# Designing a minibinder against a DUF424 family protein from a Woesearchaeota archaeon

The target is a DUF424 family protein from *Candidatus* Woesearchaeota archaeon; the chain used here may be one domain of it. The binder is a single-chain minibinder of 84 residues. Structures and outcomes alike are computed, resting on a model's own judgement of the interface, and nothing here has been measured.

Target sequence: MIYVKLHQSEHSEILAVCDEELIGKTFTEEDKEIKVSKEFFQGELLSEEDTIKILKDCTNANIIGKKAINCALDAAIISKENIFSCGGIVHAQYYSLK

Starting binder sequence: QPVQPFGNGVYLAERFRRDGRIATFTATRNGKTYDVEVDMNTHDAIVTDVDTGEEWKNEEASEISRRIALMMAEQKDLQARANQ

Backbone model:
């Protein structure tokens, strides 16, 4: 299962997506840090199939974890050369002007 | 016309800082790194290639920079509130 949370504000829609097991954890590498905070990422638990559908239409997404990244690859919003890592965890931030 | 450095895609944003209206960060896309400064009120941005010093101030660079800045700011704001 994958946590999916939509943050809407006056000027943006931000989709926070992470593997269920990563919630609340922090990953560090050198002077870099990824914090999978509950406040930003802990939304609704969705299947991978439903997560792919949501990612296909998103305009801003912060995606953390192997399962979440595989969903984004399947949704065709990222490619393998776009994936970053920190402390052993893969992630990507996707931005579209659609 | 120079090649547009910012567009749809995946960015790594690091060293995000905000002091009032001005946000700064570095952004990496396709192996290229840029220094970005964004006015969070007007959404105007200056994008600088760290290797060449070339600058871009166009509308597309500003919009992508704004979206990155808003993503980073929202994440930090929510974390700060949770710690109170």
């Amino acid at each position: 299962m994958i946590y999916v949370k939509l943050h809407q504000s006056e000027h943006s829609e931000i989709l926070a997506v992470c593997d269920e097991e990563l919630i609340g954890k922090t990953f560090t590498e050198e002077d870099k840090e990824i914090k999978v905070s509950k406040e930003f990422f802990q939304g609704e638990l969705l299947s991978e199939e439903d997560t792919i559908k949501i990612l296909k239409d998103c305009t801003n997404a912060n995606i953390i974890g192997k399962k979440a990244i595989n969903c984004a690859l399947d949704a065709a919003i990222i490619s393998k050369e776009n994936i970053f890592s920190c402390g052993g965890i893969v992630h990507a931030q996707y931005y579209s002007l659609k | 016309q120079p090649v547009q450095p910012f567009g749809n895609g995946v960015y790594l944003a690091e060293r995000f800082r905000r002091d009032g209206r001005i946000a700064t960060f570095t952004a990496t896309r396709n192996g290229k790194t840029y220094d970005v400064e964004v006015d969070m009120n007007t959404h105007d941005a200056i994008v600088t290639d760290v290797d060449t010093g070339e600058e871009w101030k166009n509308e597309e660079a500003s919009e992508i920079s704004r979206r990155i800045a808003l993503m980073m700011a929202e994440q930090k704001d929510l974390q700060a509130r949770a710690n109170q």

The site on the target combines three kinds of surface. One is a strand running through His91, Ala92, Gln93, Tyr94 and Tyr95 into a loop at Ser96 and Leu97. Another is a helical patch around Glu39 and Phe40. Between and around them lie polar and charged groups, including His11, Lys32, Lys35, Asn60 and Asn62.

The starting binder meets this site with two elements. Its N-terminal segment, residues 8 to 14, lies along the target strand: Gly9 and Tyr11 make backbone-to-backbone hydrogen bonds with target Tyr95 and Gln93, Leu12 rests against target Phe84, and Glu14 forms a salt bridge with target Lys32. Its long C-terminal helix, from about Glu63 to Ala82, covers the rest, with Met71, Glu74, Gln75 and Leu78 all reaching target Phe40.

Each variant below is compared with the running best, which at first is the starting design.

## G9A

Should G9A be adopted, the target is predicted to be held more weakly, so the starting design remains the running best. Gly9 sits in the N-terminal loop and has no side chain; its contribution is a backbone-to-backbone hydrogen bond with target Tyr95. With alanine here, the model can't place the complex with confidence, so there is no reliable new contact to describe. The swap adds only a methyl group, which suggests that space is tight where the binder backbone runs beside Tyr95.

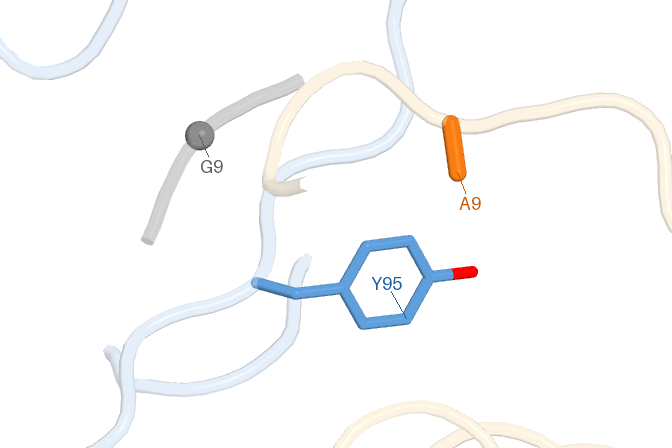
Close-up of G9A, laid onto the earlier design's pose, with the old side chain in gray, the new one in orange and target Tyr95 in blue. Throughout, dashed lines are the polar contacts of just the one model drawn; the text counts only contacts that most of the models share.

## A23V

Binder with A23V: a stronger predicted hit than the running best. The gain is plain, and A23V is carried forward into every later variant. Residue 23 lies in a strand of the binder and has no lasting contact with the target, either as alanine or as valine. The interface therefore doesn't explain the improvement. Valine is larger and more hydrophobic than alanine, so one possible inference is that it helps the binder hold its own fold.

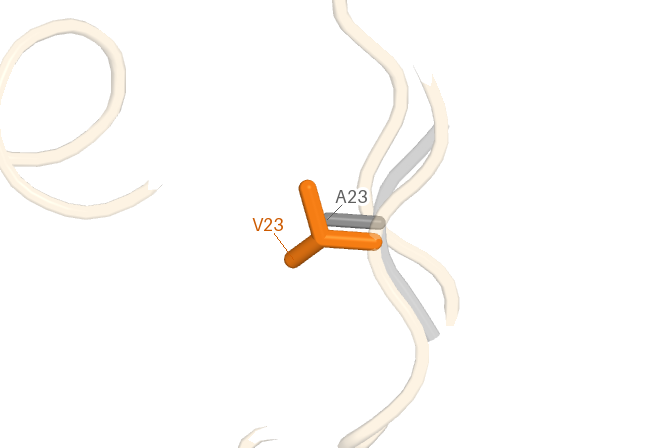
Close-up of A23V, where no target residue is close enough to be drawn.

## A13L

With A13L, the binder is expected to bind much less tightly, and the running best keeps Ala13. This residue is in the first strand of the binder, next to the target strand, and its contact with target Gln93 is marginal. Leucine brings a much larger side chain to the same spot, and the model no longer finds a placement it trusts. The likely reason is bulk: a small residue can sit in this strand without disturbing its neighbors, while leucine probably can't.

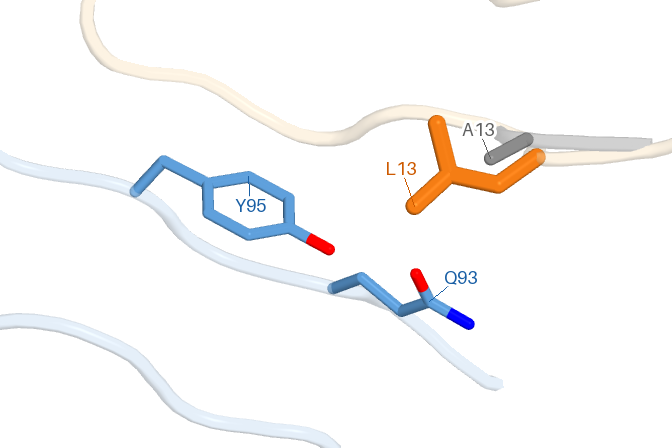
Close-up of A13L, laid onto the earlier design's pose, with target Gln93 and Tyr95.

## E74D

Adding E74D to the binder should make binding weaker, by the model's estimate, so Glu74 stays. Glu74 is on the C-terminal helix, where it hydrogen-bonds to target His7 and rests on target Phe40. Aspartate keeps the negative charge but is one carbon shorter. It turns to target Ser9 and His11 instead, hydrogen-bonding to both, and comes close to target Glu10, which carries the same charge.

The binder also shifts as a whole. Leu70 and Met71 pick up contacts with target His11 and Ser12, but Gly9 loses its backbone hydrogen bond with target Tyr95. The new polar contacts seem not to repay that loss and the nearby like charge, though the shift makes it hard to separate the causes.

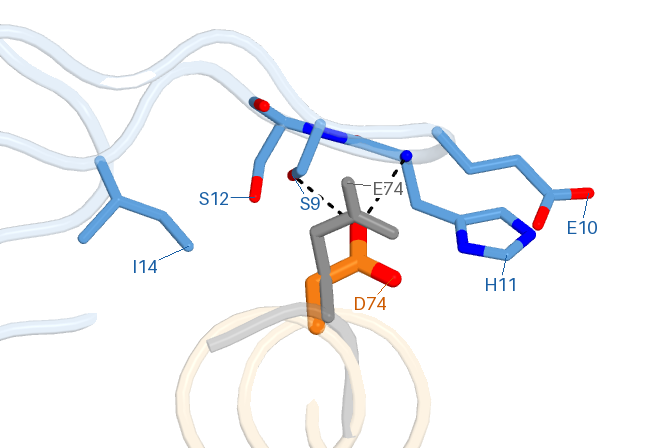
Close-up of E74D in its new pose, with target Ser9, Glu10, His11, Ser12 and Ile14.

## Q75S

Comment attached to Q75S: predicted not to matter for binding. The result is about level, so the running best is kept with Gln75. That residue sits on the helix facing the target, where it rests on target Phe40 and hydrogen-bonds to target Asn62. Serine is shorter but still polar. It keeps a hydrogen bond to Asn62 and touches target Ile14 in place of Phe40. Retaining the polar link may be why little is lost, but the binder also adopts a different pose, so this isn't a clean test of the side chain alone.

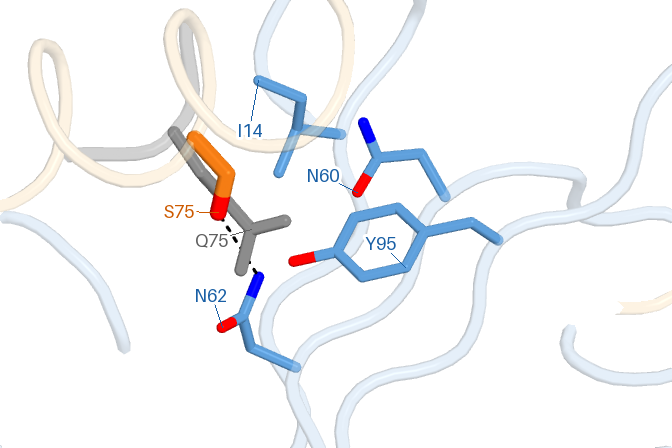
Close-up of Q75S in its new pose, with target Ile14, Asn60, Asn62 and Tyr95.

## L12Q

Following L12Q, the complex with the target is predicted to be less stable, and the running best keeps Leu12. This side chain, in the first strand of the binder, rests against target Phe84, an aromatic and hydrophobic partner. Glutamine still touches Phe84, and Met71 even gains a contact with target Phe40, so the count of neighbors doesn't account for the drop. The character of the contact may: glutamine puts a polar amide where leucine offered a hydrophobic surface.

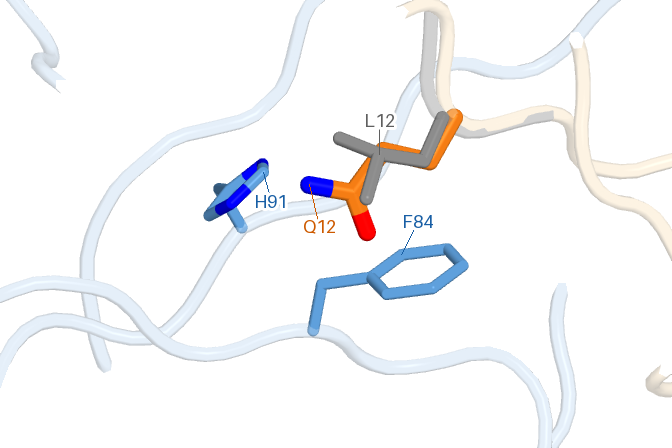
Close-up of L12Q, with target Phe84 and His91.

## A13V

Should A13V be adopted, the target is predicted to be held far more weakly, and Ala13 remains. Valine is smaller than the leucine tried earlier at this position, yet the outcome is similar: a large drop, and no placement the model can vouch for. The native alanine touches target Gln93 only marginally, so the loss isn't that of a strong contact. Both results fit the same inference, that this part of the strand has little room for a side chain larger than a methyl group.

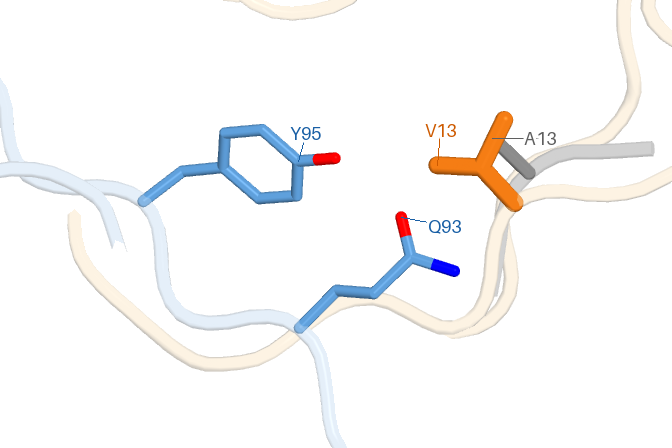
Close-up of A13V, with target Gln93 and Tyr95.

## L12I

Binder with L12I: a weaker predicted hit than the running best, which keeps Leu12. Isoleucine has the same atoms as leucine in a different arrangement, with its branch closer to the backbone. It still rests on target Phe84 and adds a contact with target His91. Elsewhere the picture is mixed. Binder Asn30 gains a hydrogen bond to target Asn82, while Val10 loses target Tyr94, Glu14 no longer rests against target Lys32, and Arg67 loses its hydrogen bond to target Asn60. Hydrophobic character alone is evidently not enough for the model here; the shape of leucine seems to matter as well.

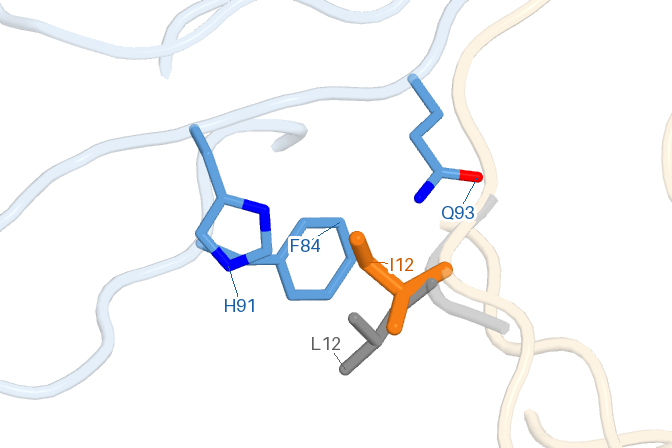
Close-up of L12I, with target Phe84, His91 and Gln93.

## M72N

With M72N, the binder is expected to bind about as tightly as before, so the running best is left unchanged. Met72 is on the helix, at the margin of the interface, with only a faint contact with target Gln93. Asparagine is shorter and polar, and it has no lasting contact with the target at all. Since the methionine contributes little in this pose, giving it up probably costs little.

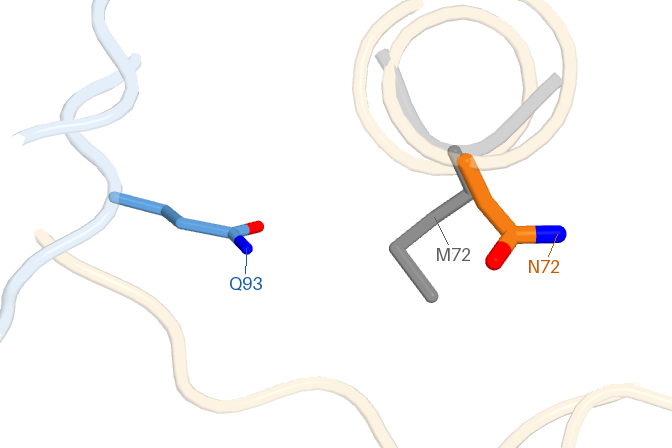
Close-up of M72N, with target Gln93.

## E14M

Adding E14M to the binder should make binding much weaker, according to the model, and Glu14 is retained. Glu14 is in the first strand, where its negative charge forms a salt bridge with the positive charge of target Lys32 and its side chain rests against the same lysine. Methionine is of similar length but uncharged, so it can't replace that attraction. The model gives no trustworthy pose for the variant. Loss of the charge pairing is the most direct explanation.

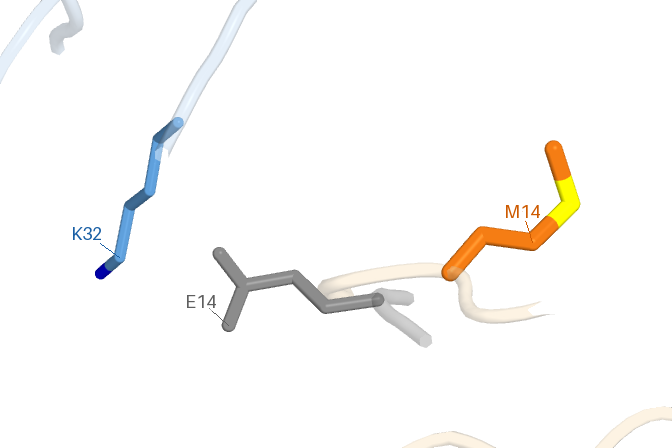
Close-up of E14M, laid onto the earlier design's pose, with target Lys32.

## L78H

Comment attached to L78H: predicted to hurt binding. The running best keeps Leu78, which is near the end of the helix and rests on target Glu39 and Phe40. Histidine touches the same two residues, so the direct contacts look preserved. Around it, however, Glu14 loses its packing against target Lys32, Arg67 its contact with target Leu97, and Ala82 its contact with target Glu39. Histidine is more polar than leucine and may suit Phe40 less well, which would fit the result.

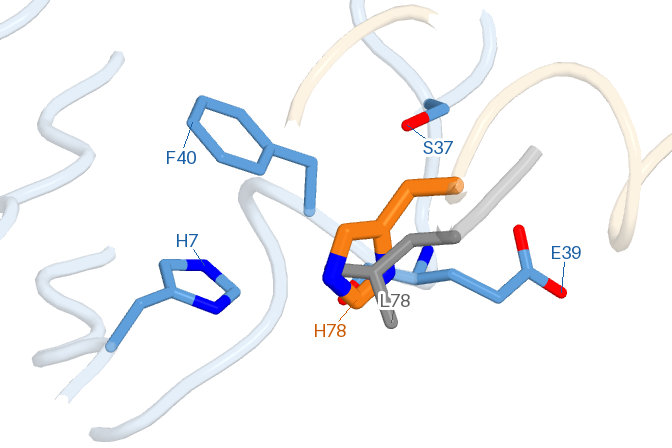
Close-up of L78H, with target His7, Ser37, Glu39 and Phe40.

## N8M

Following N8M, the complex with the target is predicted to be much less stable, and Asn8 stays. In the running best, this loop residue touches target Ser96 and its side chain hydrogen-bonds to the backbone of target Leu97. Methionine can't make that hydrogen bond; it rests on the Leu97 side chain instead. On the helix, Arg67 loses its hydrogen bond to target Asn60, Glu74 its contact with Phe40, and Leu78 its contact with Glu39. The inference is that a polar side chain is worth more here than a hydrophobic one, even with Leu97 close by.

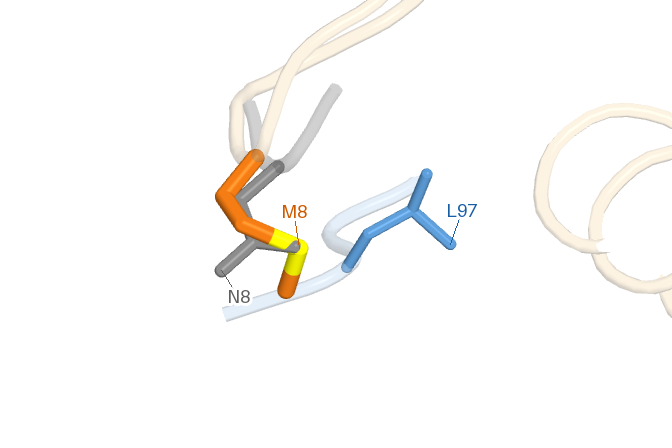
Close-up of N8M in its new pose, with target Leu97.

## Y11F

Should Y11F be adopted, the target is predicted to be held more weakly, so Tyr11 is kept. This residue pairs with target Gln93 through its backbone and rests its ring on target Tyr95. Phenylalanine differs only in lacking the hydroxyl group, and its ring still lies against Tyr95. But the pose shifts: the backbone hydrogen bond with Gln93 disappears, and so does the side-chain bond from Asn8 to the backbone of Leu97. Glu74 gains hydrogen bonds to target Ser9 and Ser12, without making up the difference. The contacts don't show why losing a hydroxyl should move the binder this way.

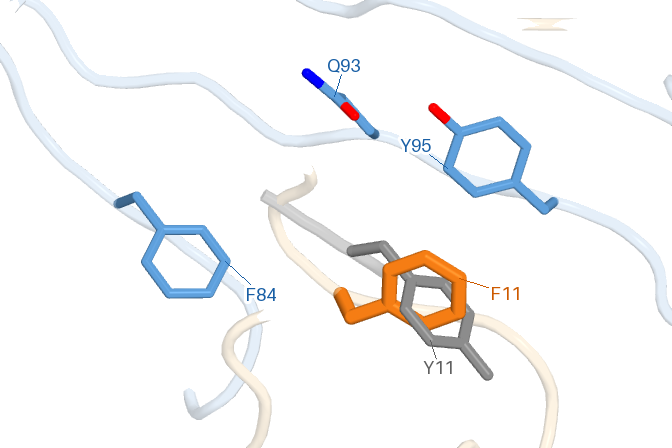
Close-up of Y11F, with target Phe84, Gln93 and Tyr95.

## M72F

Binder with M72F: a far weaker predicted hit than the running best, which keeps Met72. Asparagine at this helix position makes almost no difference, but phenylalanine leaves the model without a credible placement. Taken together, the two swaps suggest that the position can lose its slight contact with target Gln93 but can't easily accommodate a large, rigid aromatic ring.

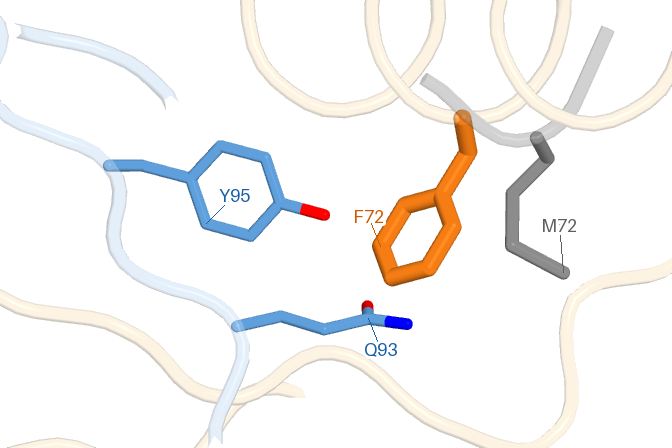
Close-up of M72F, with target Gln93 and Tyr95.

## G9L

With G9L, the binder is expected to bind far less tightly, and Gly9 remains. The backbone hydrogen bond between Gly9 and target Tyr95 is again the feature at risk, and again no dependable pose comes back. Alanine at this position is predicted to be worse and leucine much worse, so the penalty appears to grow with the size of the side chain.

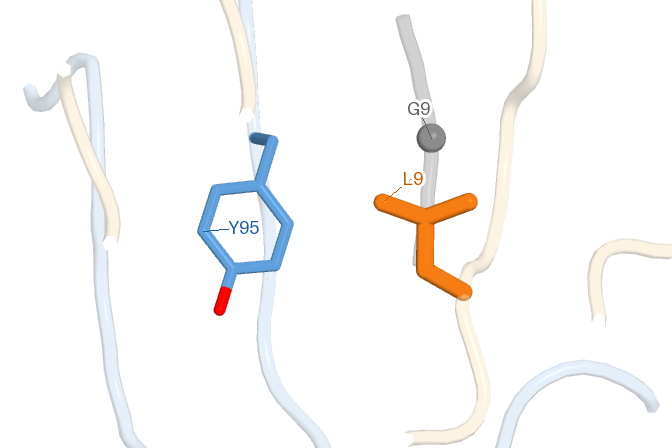
Close-up of G9L, laid onto the earlier design's pose, with target Tyr95.

## E60Y

Adding E60Y to the binder should make binding weaker, in the model's view, so Glu60 is kept. Glu60 lies in the loop before the helix and touches target Leu97. Tyrosine, larger and aromatic, touches Leu97 too. Farther along, Leu70 gains a contact with target His11 while Glu74 loses its contact with target Phe40. These changes are small and point both ways, so they don't clearly explain the drop.

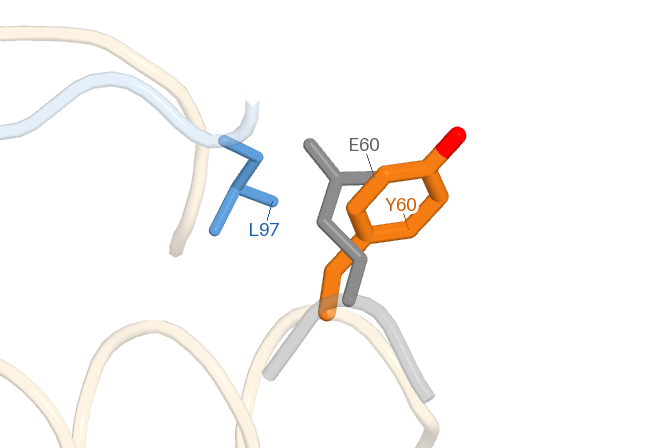
Close-up of E60Y, with target Leu97.

## E55K

Comment attached to E55K: predicted to help binding, and by a wide margin. E55K joins A23V in the new running best. Residue 55 is in the last strand of the binder, and neither glutamate nor lysine there has a lasting contact with the target. The swap reverses the charge, and the modelled pose shifts with it.

In the new pose, the backbone of Ala13 hydrogen-bonds to target Gln93, Arg15 forms a salt bridge with target Asp31, and His43 hydrogen-bonds to target His11. In exchange, Glu60 and Glu63 let go of target Leu97, and Glu14 no longer rests against target Lys32. The added polar contacts fit a better interface, but how a change at a distant residue brings them about isn't visible in the contacts.

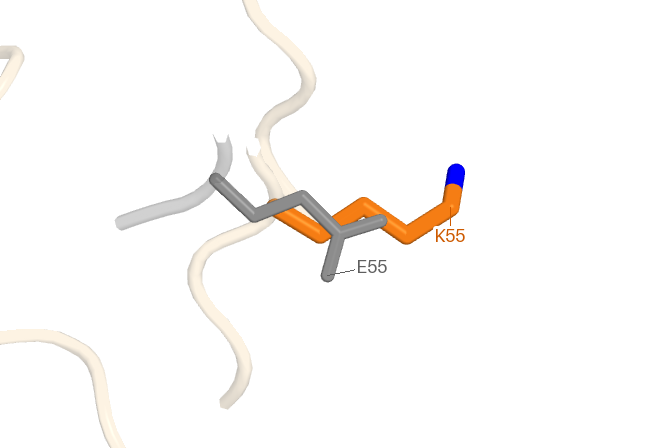
Close-up of E55K, where no target residue is close enough to be drawn.

## D19V

Following D19V, the complex with the target is predicted to be far less stable, so the running best keeps Asp19. This residue is in the second strand and doesn't touch the target, as aspartate or as valine. Even so, the pose moves, and the three contacts that arrived with E55K all vanish: Ala13 with Gln93, Arg15 with Asp31, and His43 with His11. Glu63 returns to target Leu97, and Arg67 to target Asn60 and Tyr95. Valine removes a negative charge and adds hydrophobic surface, which may disturb the binder's own structure, though the contacts show only the consequence.

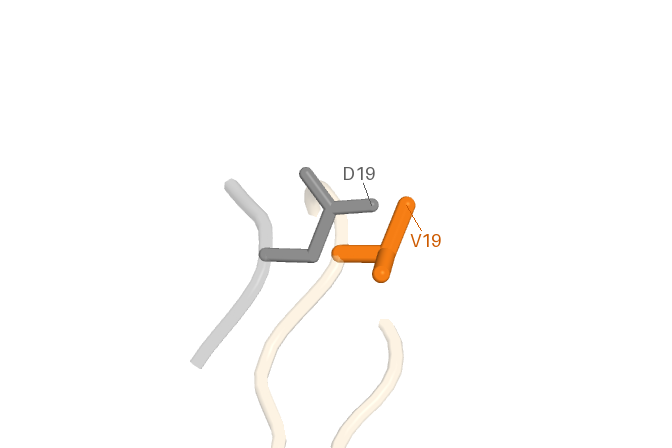
Close-up of D19V, where no target residue is close enough to be drawn.

## R21P

Should R21P be adopted, the target is predicted to be held far more weakly, and Arg21 stays. Arg21 is in a loop away from the target. Proline removes its positive charge and makes the backbone more rigid, either of which could reshape the loop. The result at the interface resembles that of D19V: the same three contacts with Gln93, Asp31 and His11 are lost. Glu60 and Glu63 touch target Leu97 again, and the side chain of Arg66 hydrogen-bonds to the backbone of His11, but these don't compensate.

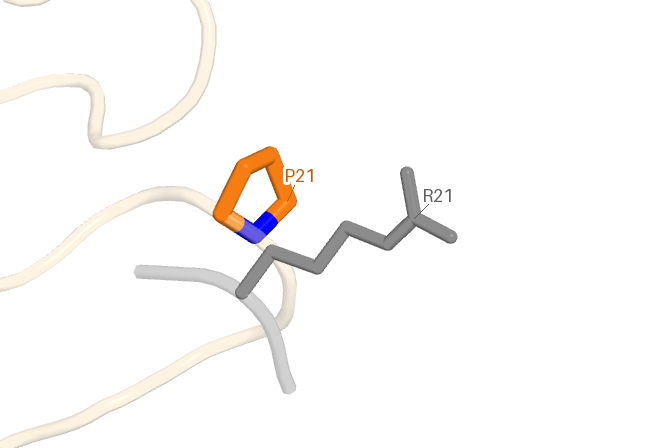
Close-up of R21P, where no target residue is close enough to be drawn.

## The best design

The overall best is the starting binder with two swaps, A23V and E55K. It is predicted to bind far better than the start, and the model is confident in its interface.

Final binder sequence: QPVQPFGNGVYLAERFRRDGRIVTFTATRNGKTYDVEVDMNTHDAIVTDVDTGEKWKNEEASEISRRIALMMAEQKDLQARANQ

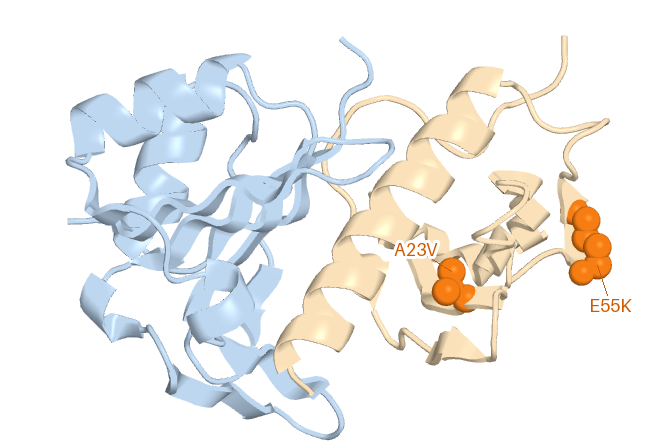
The whole final complex, with the target in pale blue, the binder in pale orange and the side chains that differ from the start shown as orange spheres.

## What this target wants from a binder

The predictions favor a binder that runs a strand-like segment along target Gln93 to Leu97 and lays a helix over the neighboring surface.

In the segment, position 9 does best as glycine; the penalty grows from alanine to leucine. Position 13 favors alanine, since both valine and leucine are predicted to do great harm. Position 11 favors tyrosine over phenylalanine, for reasons the contacts leave open. Position 12 calls for leucine against target Phe84, as neither a polar glutamine nor a differently branched isoleucine matches it. Position 8 favors a polar side chain that can reach the backbone of target Leu97, and position 14 an acid opposite target Lys32. In the final design, Arg15 also pairs with target Asp31, though no swap tests that residue.

On the helix, position 78 favors a hydrophobic residue near target Phe40, and position 74 prefers glutamate to the shorter aspartate. Position 75 seems to accept serine as well as glutamine, both able to hydrogen-bond to target Asn62. Position 72 accepts asparagine but not phenylalanine. Those two tolerances come from the pose before E55K; in the final design both residues touch target Tyr95, so they deserve a fresh check.

What to avoid is extra bulk where the backbone runs close to the target, and the loss of a charge or polar group that already has a partner there. Residues far from the interface need equal care. Both improvements come from positions that never touch the target, and so do two of the largest losses, at Asp19 and Arg21. The predictions therefore favor treating the binder's own framework as part of the design problem, while accepting that the contacts alone don't reveal which changes to it will help.